Redesigning a minibinder for an HTH hxlR-type protein

The target is an HTH hxlR-type domain-containing protein from Thermoprotei.

Target sequence: MKPVKLGDEIKLIVESKISNTLKGIEETLNVVLEKESITFEDLKNILEELESSFKILSQKWVLKILYSLLLKDSMSFNQIKKLLDVNSRTLALKLKELVKQGYVKRLVKQGPPLRTYYTLTVKGRNTALLSIPLLYFITLFED

Starting minibinder: SLIERFEKNVEDDEEFIEEVLEDDGKLSKEEKILTVMIMKAQIAIYKQLIKILKILEERSRRRQ

Backbone model:
Amino acid sequence: MKPVKLGDEIKLIVESKISNTLKGIEETLNVVLEKESITFEDLKNILEELESSFKILSQKWVLKILYSLLLKDSMSFNQIKKLLDVNSRTLALKLKELVKQGYVKRLVKQGPPLRTYYTLTVKGRNTALLSIPLLYFITLFED
Amino acid sequence: SLIERFEKNVEDDEEFIEEVLEDDGKLSKEEKILTVMIMKAQIAIYKQLIKILKILEERSRRRQ
Repeated sequence: MKPVKLGDEIKLIVESKISNTLKGIEETLNVVLEKESITFEDLKNILEELESSFKILSQKWVLKILYSLLLKDSMSFNQIKKLLDVNSRTLALKLKELVKQGYVKRLVKQGPPLRTYYTLTVKGRNTALLSIPLLYFITLFED
Repeated sequence: SLIERFEKNVEDDEEFIEEVLEDDGKLSKEEKILTVMIMKAQIAIYKQLIKILKILEERSRRRQ
């Protein structure tokens, strides 16, 4: 699913709502800074954890896998492979890492035949959702 | 309060999603999907901000 250009009326409403969300984030940050004594060591640790998380999310295929599972709720290995046109070894490694890191859950449905499928965890779903306004802003904000 | 404002924003955005999904003719299927995905992201953000603010409020009550 590739982004479609939004018509002018709906685009204005959506952009206004994004702006309100950004203001809310800033207001909440200000409250945190007022109420918490953040040391230099605290800041260093926060930045290191953010960098580690971003490194995983910046890997090729990762966001595409998360978005696929966001839109279709659950998919088998072969369904994901066909959708993304990715080779089996690459997909297997990415799914294994995403399961290990807690973004994706691998589920087994018993029966003949045995079926496996992948779904998002709460962490995976929220991560995918939170990345959408960021990517929208980056791709469409040119001024 | 910020919590009350953000809770209202969640409700407003949920209602907006319902209006978008029930629109029959003004929006293409692709426009509906994109709008709903963006709005669900806004709701998720507000819910996390509310959670953070409630934690900070709880800490203030425990200051004794």

Every structure and binding outcome here is a computational prediction, not an assay result.

The binder's loop residue Leu27 touches target Ile10, while its Glu31 rests on target Leu6 and hydrogen-bonds to the Gly7 backbone. What is the binding outcome of p.Leu27Gln/p.Glu31Gln?

Prediction: Essentially unchanged binding. Gln27 still meets target Ile10, and Gln31 bonds to the backbone of target Lys5 instead, suggesting that position 31 needs no negative charge. The starting design stays.

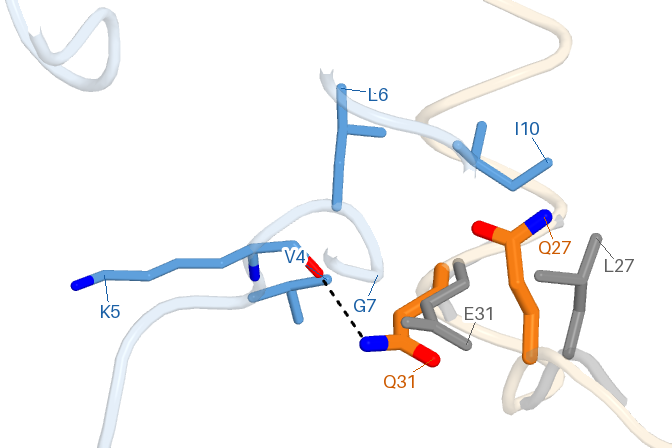
Binder p.Leu27Gln/p.Glu31Gln, with old side chains gray, new ones orange, and target residues including Lys5, Leu6, Gly7 and Ile10 blue. These views use one predicted model apiece and draw its polar contacts as dashes; only those that persist from model to model count as bonds in the text.

Binder Leu2 touches target Glu27, binder Ala41 sits against target Leu129 and Pro133, and binder Arg59 forms a salt bridge with target Glu36. Does p.Leu2Gly/p.Ala41Gly/p.Arg59Lys leave binding intact?

Prediction: Yes, essentially untouched. The glycines only graze their old partners, while lysine preserves the bridge. New hydrogen bonds from binder Gln42 and Tyr46 may offset the lost packing. Nothing is carried forward.

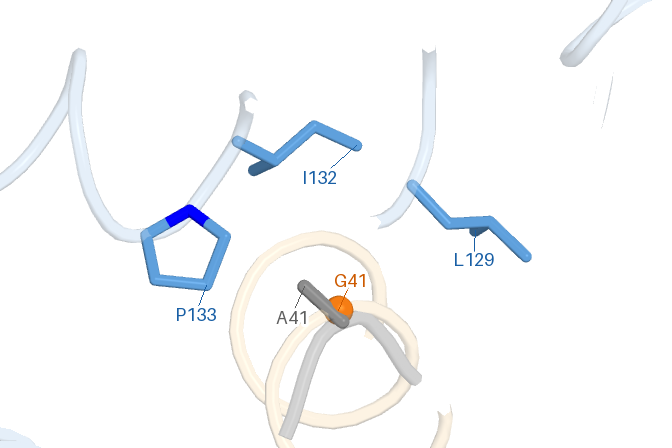
Binder p.Ala41Gly beside target Leu129, Ile132 and Pro133.

The binder's Glu30 touches target Val4, and its Ile38 nestles among target Val14, Ile18 and Tyr136. Is binding worse or better with p.Glu30Lys/p.Ile38Gln?

Prediction: Far worse. No reliable bound arrangement emerges. Putting a polar amide in a hydrophobic patch is a plausible cause, though the charge reversal at position 30 may contribute.

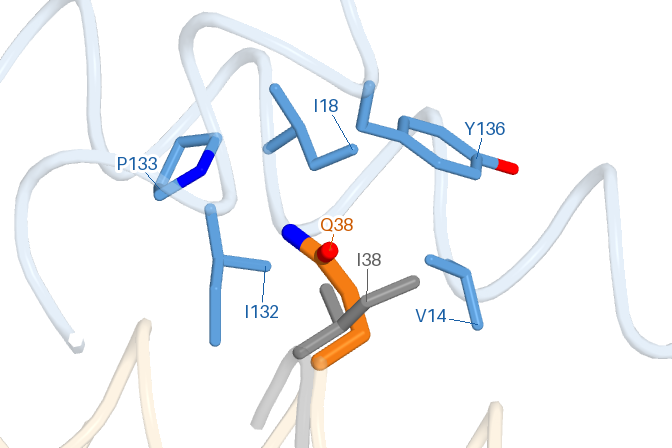
Binder p.Ile38Gln with target Val14, Ile18 and Tyr136.

Binder Thr35 lies against target Ile10, and binder Ile52 against target Thr28. If the p.Thr35Ile/p.Ile52Lys variant were made, would it lose grip?

Prediction: No, its grip stays about the same. Ile35 adds target Leu6 and Val14 to its neighbours, and Lys52 shifts to target Val32. The extra packing brings no net gain, so neither substitution is kept.

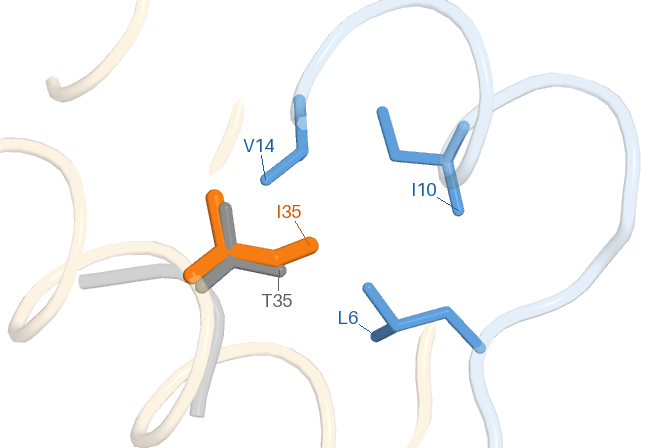
Binder p.Thr35Ile with target Leu6, Ile10 and Val14.

The binder's Ile45 contacts target Thr21, Ile25 and Leu130, and its Tyr46 touches that threonine and hydrogen-bonds to its backbone. How is binding affected by p.Ile45Tyr/p.Tyr46Phe?

Prediction: It isn't, really. Tyr45 also reaches target Pro133 and bonds to the Leu130 backbone, while Phe46, lacking a hydroxyl, simply leans on target Asn20 and Thr21. One hydrogen bond may compensate for the other. The starting design remains the best design so far.

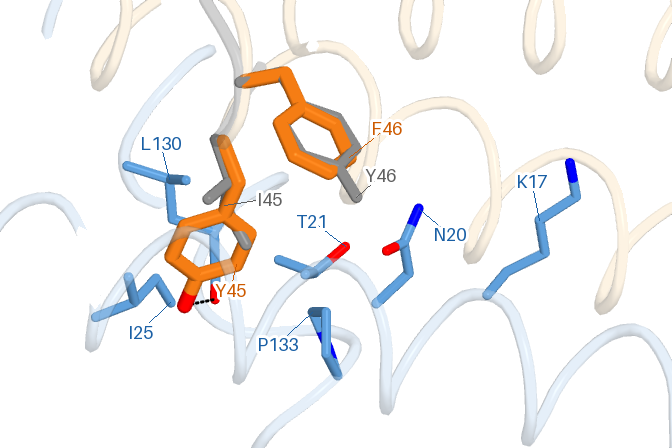
Binder p.Ile45Tyr/p.Tyr46Phe near target Asn20, Thr21, Leu130 and Pro133.

Binder Leu2, Leu27 and Met39 touch target Glu27, Ile10 and Lys17, respectively. Does p.Leu2Thr/p.Leu27Tyr/p.Met39Gln weaken binding?

Prediction: Yes, greatly. The binder cannot be placed with confidence. Making these hydrophobic side chains more polar or bulkier may cost too much packing, but no single substitution can be blamed.

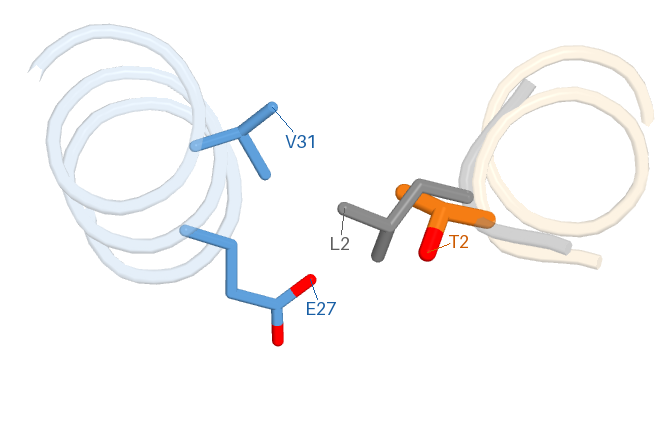
Binder p.Leu2Thr beside target Glu27 and Val31.

The binder's Phe16 covers target Ile10, Ile13 and Lys17, and its Glu31 holds the target loop at Leu6 and Gly7. What does p.Phe16Leu/p.Glu31Trp do to binding?

Prediction: It severely impairs binding. There is no trustworthy complex to inspect. One possibility is that tryptophan is too bulky to meet the loop backbone as glutamate and glutamine do.

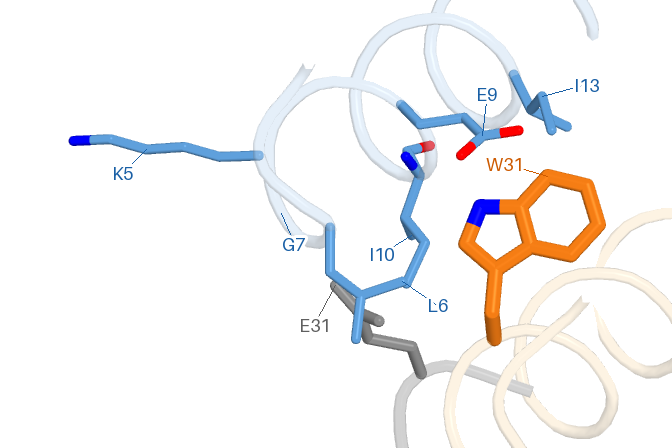
Binder p.Glu31Trp near target Lys5, Leu6, Gly7 and Ile10.

Binder Ala41 faces target Leu129 and Pro133, while binder Leu53 rests on target Thr28 and Val31. Does binding survive p.Ala41Met/p.Leu53Ile intact?

Prediction: No, it is heavily impaired. The binder's position becomes uncertain. Since glycine is tolerated at 41, methionine may be overfilling a tight space, although the effect of Ile53 cannot be separated out.

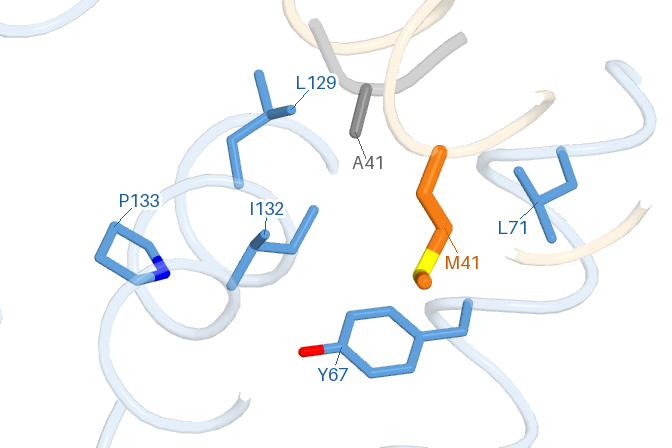
Binder p.Ala41Met with target Leu71, Leu129, Ile132 and Pro133.

The binder's Glu30 meets target Val4, and its Leu49 lies over target Gly24, Ile25 and Thr28. Is binding worse or better with p.Glu30Asp/p.Leu49Met?

Prediction: Neither; about the same. Both residues keep their partners, probably because each preserves its chemical character, though binder Ile52 slips off target Thr28. The pair is not adopted.

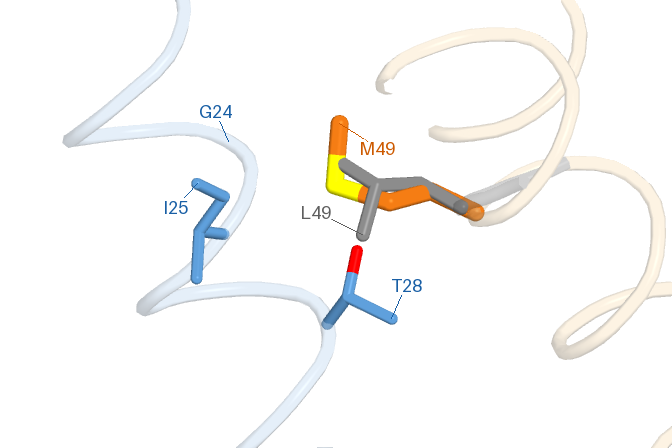
Binder p.Leu49Met beside target Gly24, Ile25 and Thr28.

Midway along the binder's second helix, Gln42 touches target Ile18 and Thr21, hydrogen-bonding to the latter, and binder Ala44 meets target Leu129. Would a p.Gln42Leu/p.Ala44Leu variant lose grip?

Prediction: No, its grip would tighten. Leu42 gives up the hydrogen bond and fits against target Lys17, Ile18 and Thr21, while Leu44 reaches target Asn126 and Leu130. Binder Tyr46 now bonds to the side chain of target Thr21. Burying more hydrophobic surface while still giving that threonine a partner probably explains the gain. Both substitutions enter the best design so far.

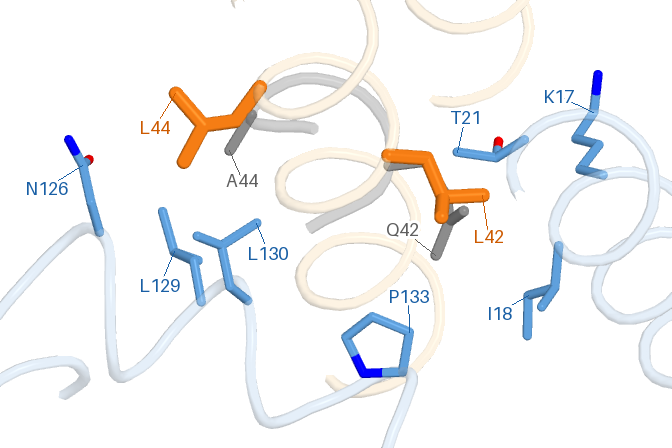
Binder p.Gln42Leu/p.Ala44Leu with target Lys17, Ile18, Thr21, Asn126 and Leu130.

On this updated binder's first helix, Arg5 forms a salt bridge with target Glu27, and its Phe16 covers target Ile10, Ile13 and Lys17. How is binding affected by p.Arg5Val/p.Phe16Met?

Prediction: Hardly at all. Val5 makes no lasting contact, and Met16 retains only target Ile13 and Lys17. Neither the bridge nor the aromatic ring seems essential, but the substitutions are not kept.

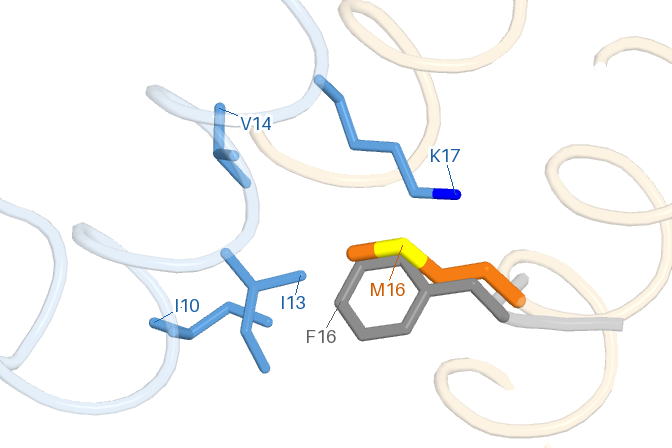
Binder p.Phe16Met with target Ile10, Ile13, Val14 and Lys17.

Binder Asp13 pairs with the charge of target Lys17, binder Phe16 covers that lysine and target Ile10 and Ile13, and binder Leu34 touches target Val4, Leu6 and Tyr136. Does p.Asp13Pro/p.Phe16Trp/p.Leu34Asn weaken binding?

Prediction: Yes, by a wide margin. No dependable complex appears, and each substitution is suspect. Proline can break a helix, tryptophan may crowd its neighbours, and asparagine is a poor match for a hydrophobic patch.

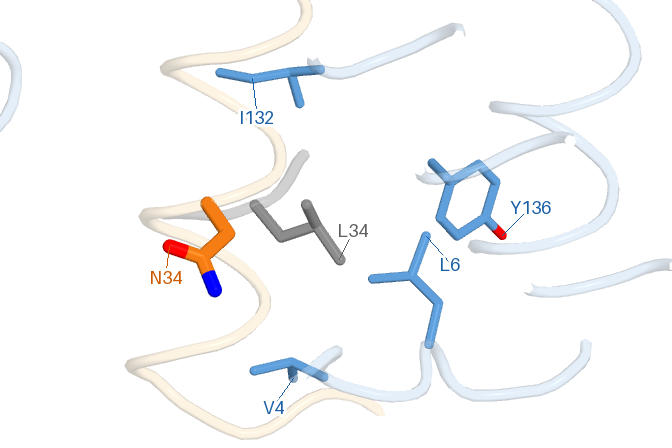
Binder p.Leu34Asn, laid onto the earlier design's pose, with target Val4, Leu6 and Tyr136.

The binder's Phe6 lies on target Gly24, its Ile33 just brushes target Leu71, and its Ala41 meets target Leu129 and Pro133. What is the binding outcome of p.Phe6His/p.Ile33Leu/p.Ala41Gly?

Prediction: Improved binding. His6 stays on target Gly24 and adds a hydrogen bond to Thr28, which phenylalanine's ring cannot offer. Leu33 settles against target Leu71. Gly41 makes little contact, but may leave room for binder Leu44, which now reaches target Leu129. The credit cannot be divided, and all three join the best design so far.

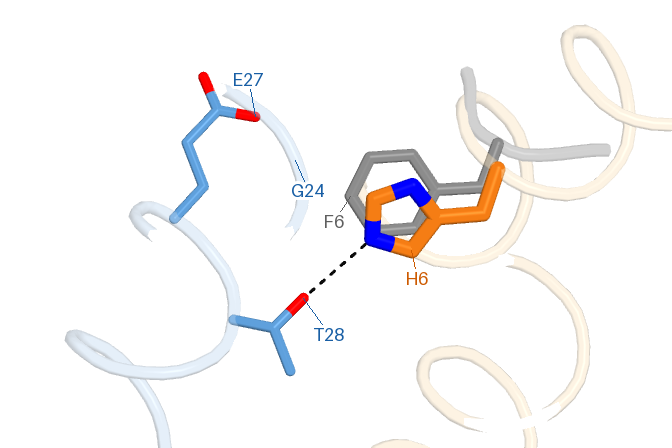
Binder p.Phe6His beside target Gly24, Glu27 and Thr28.

Binder His6 now engages target Gly24 and Thr28, binder Leu49 covers those two and target Ile25, and binder Leu33 meets target Leu71. Does p.His6Val/p.Leu33Glu/p.Leu49Phe leave binding intact?

Prediction: No, it impairs binding badly. Val6 and Glu33 both lose steady contact, while Phe49 keeps leucine's partners. The losses at 6 and 33 are the likeliest explanation, though the larger ring could also fit poorly.

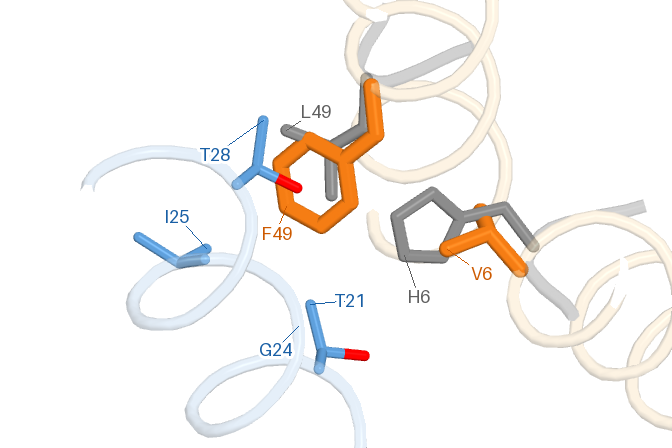
Binder p.His6Val/p.Leu49Phe with target Thr21, Gly24, Ile25 and Thr28.

The binder's Glu31 holds target Leu6 and Gly7, its Ile38 contacts target Val14, Pro133 and Tyr136, and its Leu44 spans target Asn126, Leu129 and Leu130. Is binding worse or better with p.Glu31Arg/p.Ile38Thr/p.Leu44Tyr?

Prediction: Much worse. Arg31 loses the backbone hydrogen bond, Thr38 no longer reaches target Val14, and Tyr44 bonds to target Asn126 but leaves Leu129. Binder Glu30 and Leu34 also lose contact with the target's N-terminal loop, suggesting that this end of the interface loosens.

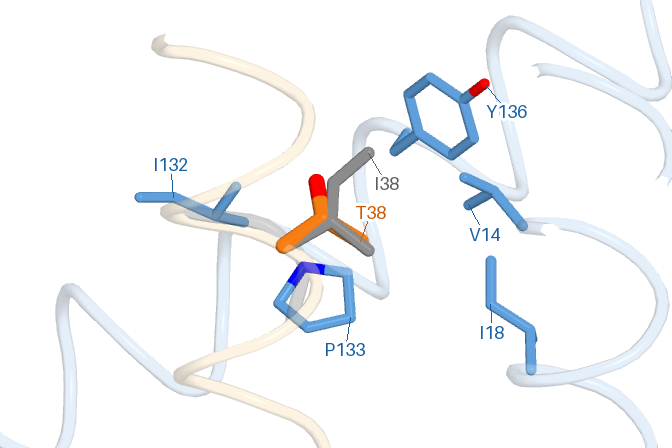
Binder p.Ile38Thr near target Val14, Pro133 and Tyr136.

Binder Asp13 forms a salt bridge with target Lys17. The binder's Lys40 touches target Leu129 near the like-charged Arg125, and its Leu56 meets target Val32, Lys35 and Glu36. Would p.Asp13Glu/p.Lys40Phe/p.Leu56Tyr cost the binder grip?

Prediction: Yes, its grip would loosen. Yet Glu13 keeps the bridge, Phe40 removes the like charge, and Tyr56 adds a hydrogen bond to target Glu36. The contacts do not explain this result.

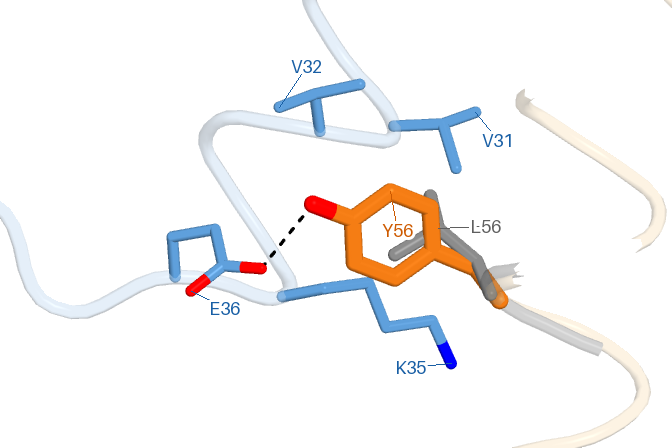
Binder p.Leu56Tyr with target Val32, Lys35 and Glu36.

The binder's Asp13 still pairs with target Lys17, and its Leu49 covers target Gly24, Ile25 and Thr28. How does binding respond to p.Asp13Tyr/p.Leu49Gln?

Prediction: It barely moves. Tyr13 lies along target Lys17, hydrogen-bonding to its backbone and to target Asn20 and Thr21. Binder Asn9 also bonds to target Asn20, binder Tyr46 moves its hydrogen bonds there, and Gln49 bonds to target Thr28 and the Ile25 backbone. Losing the salt bridge and stripping water from polar groups may cancel these gains. The pair is set aside.

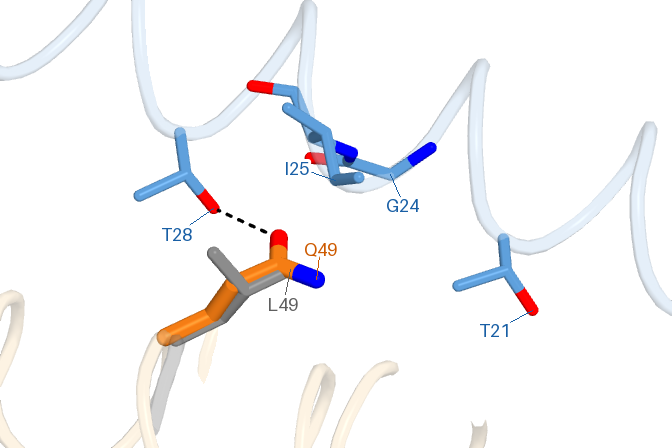
Binder p.Leu49Gln beside target Gly24, Ile25 and Thr28.

Binder Asp13 bridges to target Lys17, binder Phe16 covers target Ile10, Ile13 and Lys17, and binder Gln48 has no consistent partner. Does p.Asp13Tyr/p.Phe16Leu/p.Gln48Ile weaken binding?

Prediction: No, it strengthens it. The same hydrogen-bond network forms around Tyr13, Leu16 keeps target Ile13 and Lys17, and Ile48 gains a hydrophobic contact with target Leu130. That contact may supply the gain, or Tyr13 may pay off when binder Leu49 is retained. No substitution is tested alone, and all three are kept.

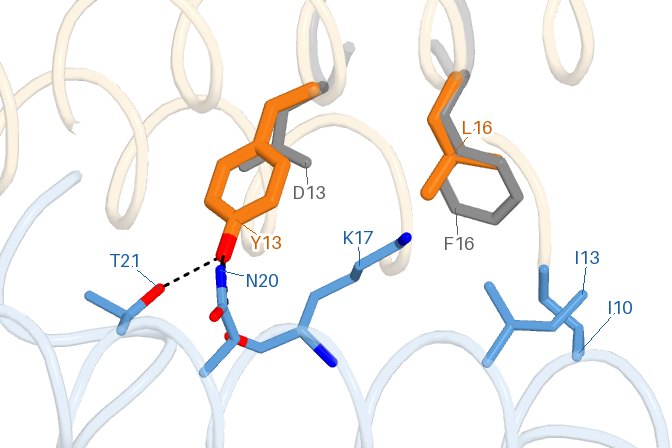
Binder p.Asp13Tyr/p.Phe16Leu with target Ile13, Lys17, Asn20 and Thr21.

That design is the best overall, with a confidently modelled interface and far better predicted binding than the start. It carries p.Phe6His/p.Asp13Tyr/p.Phe16Leu/p.Ile33Leu/p.Ala41Gly/p.Gln42Leu/p.Ala44Leu/p.Gln48Ile.

Final minibinder: SLIERHEKNVEDYEELIEEVLEDDGKLSKEEKLLTVMIMKGLILIYKILIKILKILEERSRRRQ

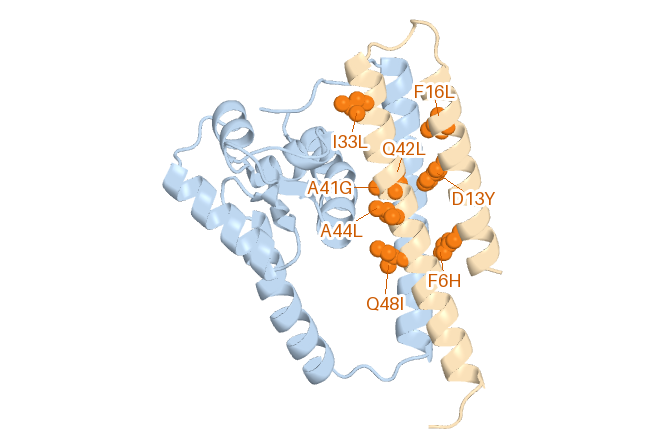
The final complex, with the target pale blue, the binder pale orange and side chains that differ from the start as orange spheres.

For this target, the predictions favor a broad aliphatic face on the binder's second helix. Its Leu34 and Ile38 cover the patch around target Leu6, Val14 and Tyr136, and its Leu33 and Met37 meet target Leu71. Binder Leu42, Ile45 and Leu49 follow the target helix from Lys17 to Thr28, while binder Leu44 and Ile48 cover target Leu130. Amid these, position 41 appears best kept small, as glycine or alanine.

Polar groups are favored where they find a partner: binder His6 with target Thr28, binder Tyr13 and Tyr46 around target Asn20 and Thr21, and glutamate or glutamine at binder position 31 against the target's loop backbone. Binder position 16 accepts phenylalanine, methionine or leucine, and the salt bridges from positions 5 and 13 look dispensable.

The predictions argue against polar residues at binder positions 33, 34 and 38, bulky ones at 31 and 41, and proline within the first helix. Each warning comes from substitutions made in combination, so it marks a likely risk rather than an isolated cause.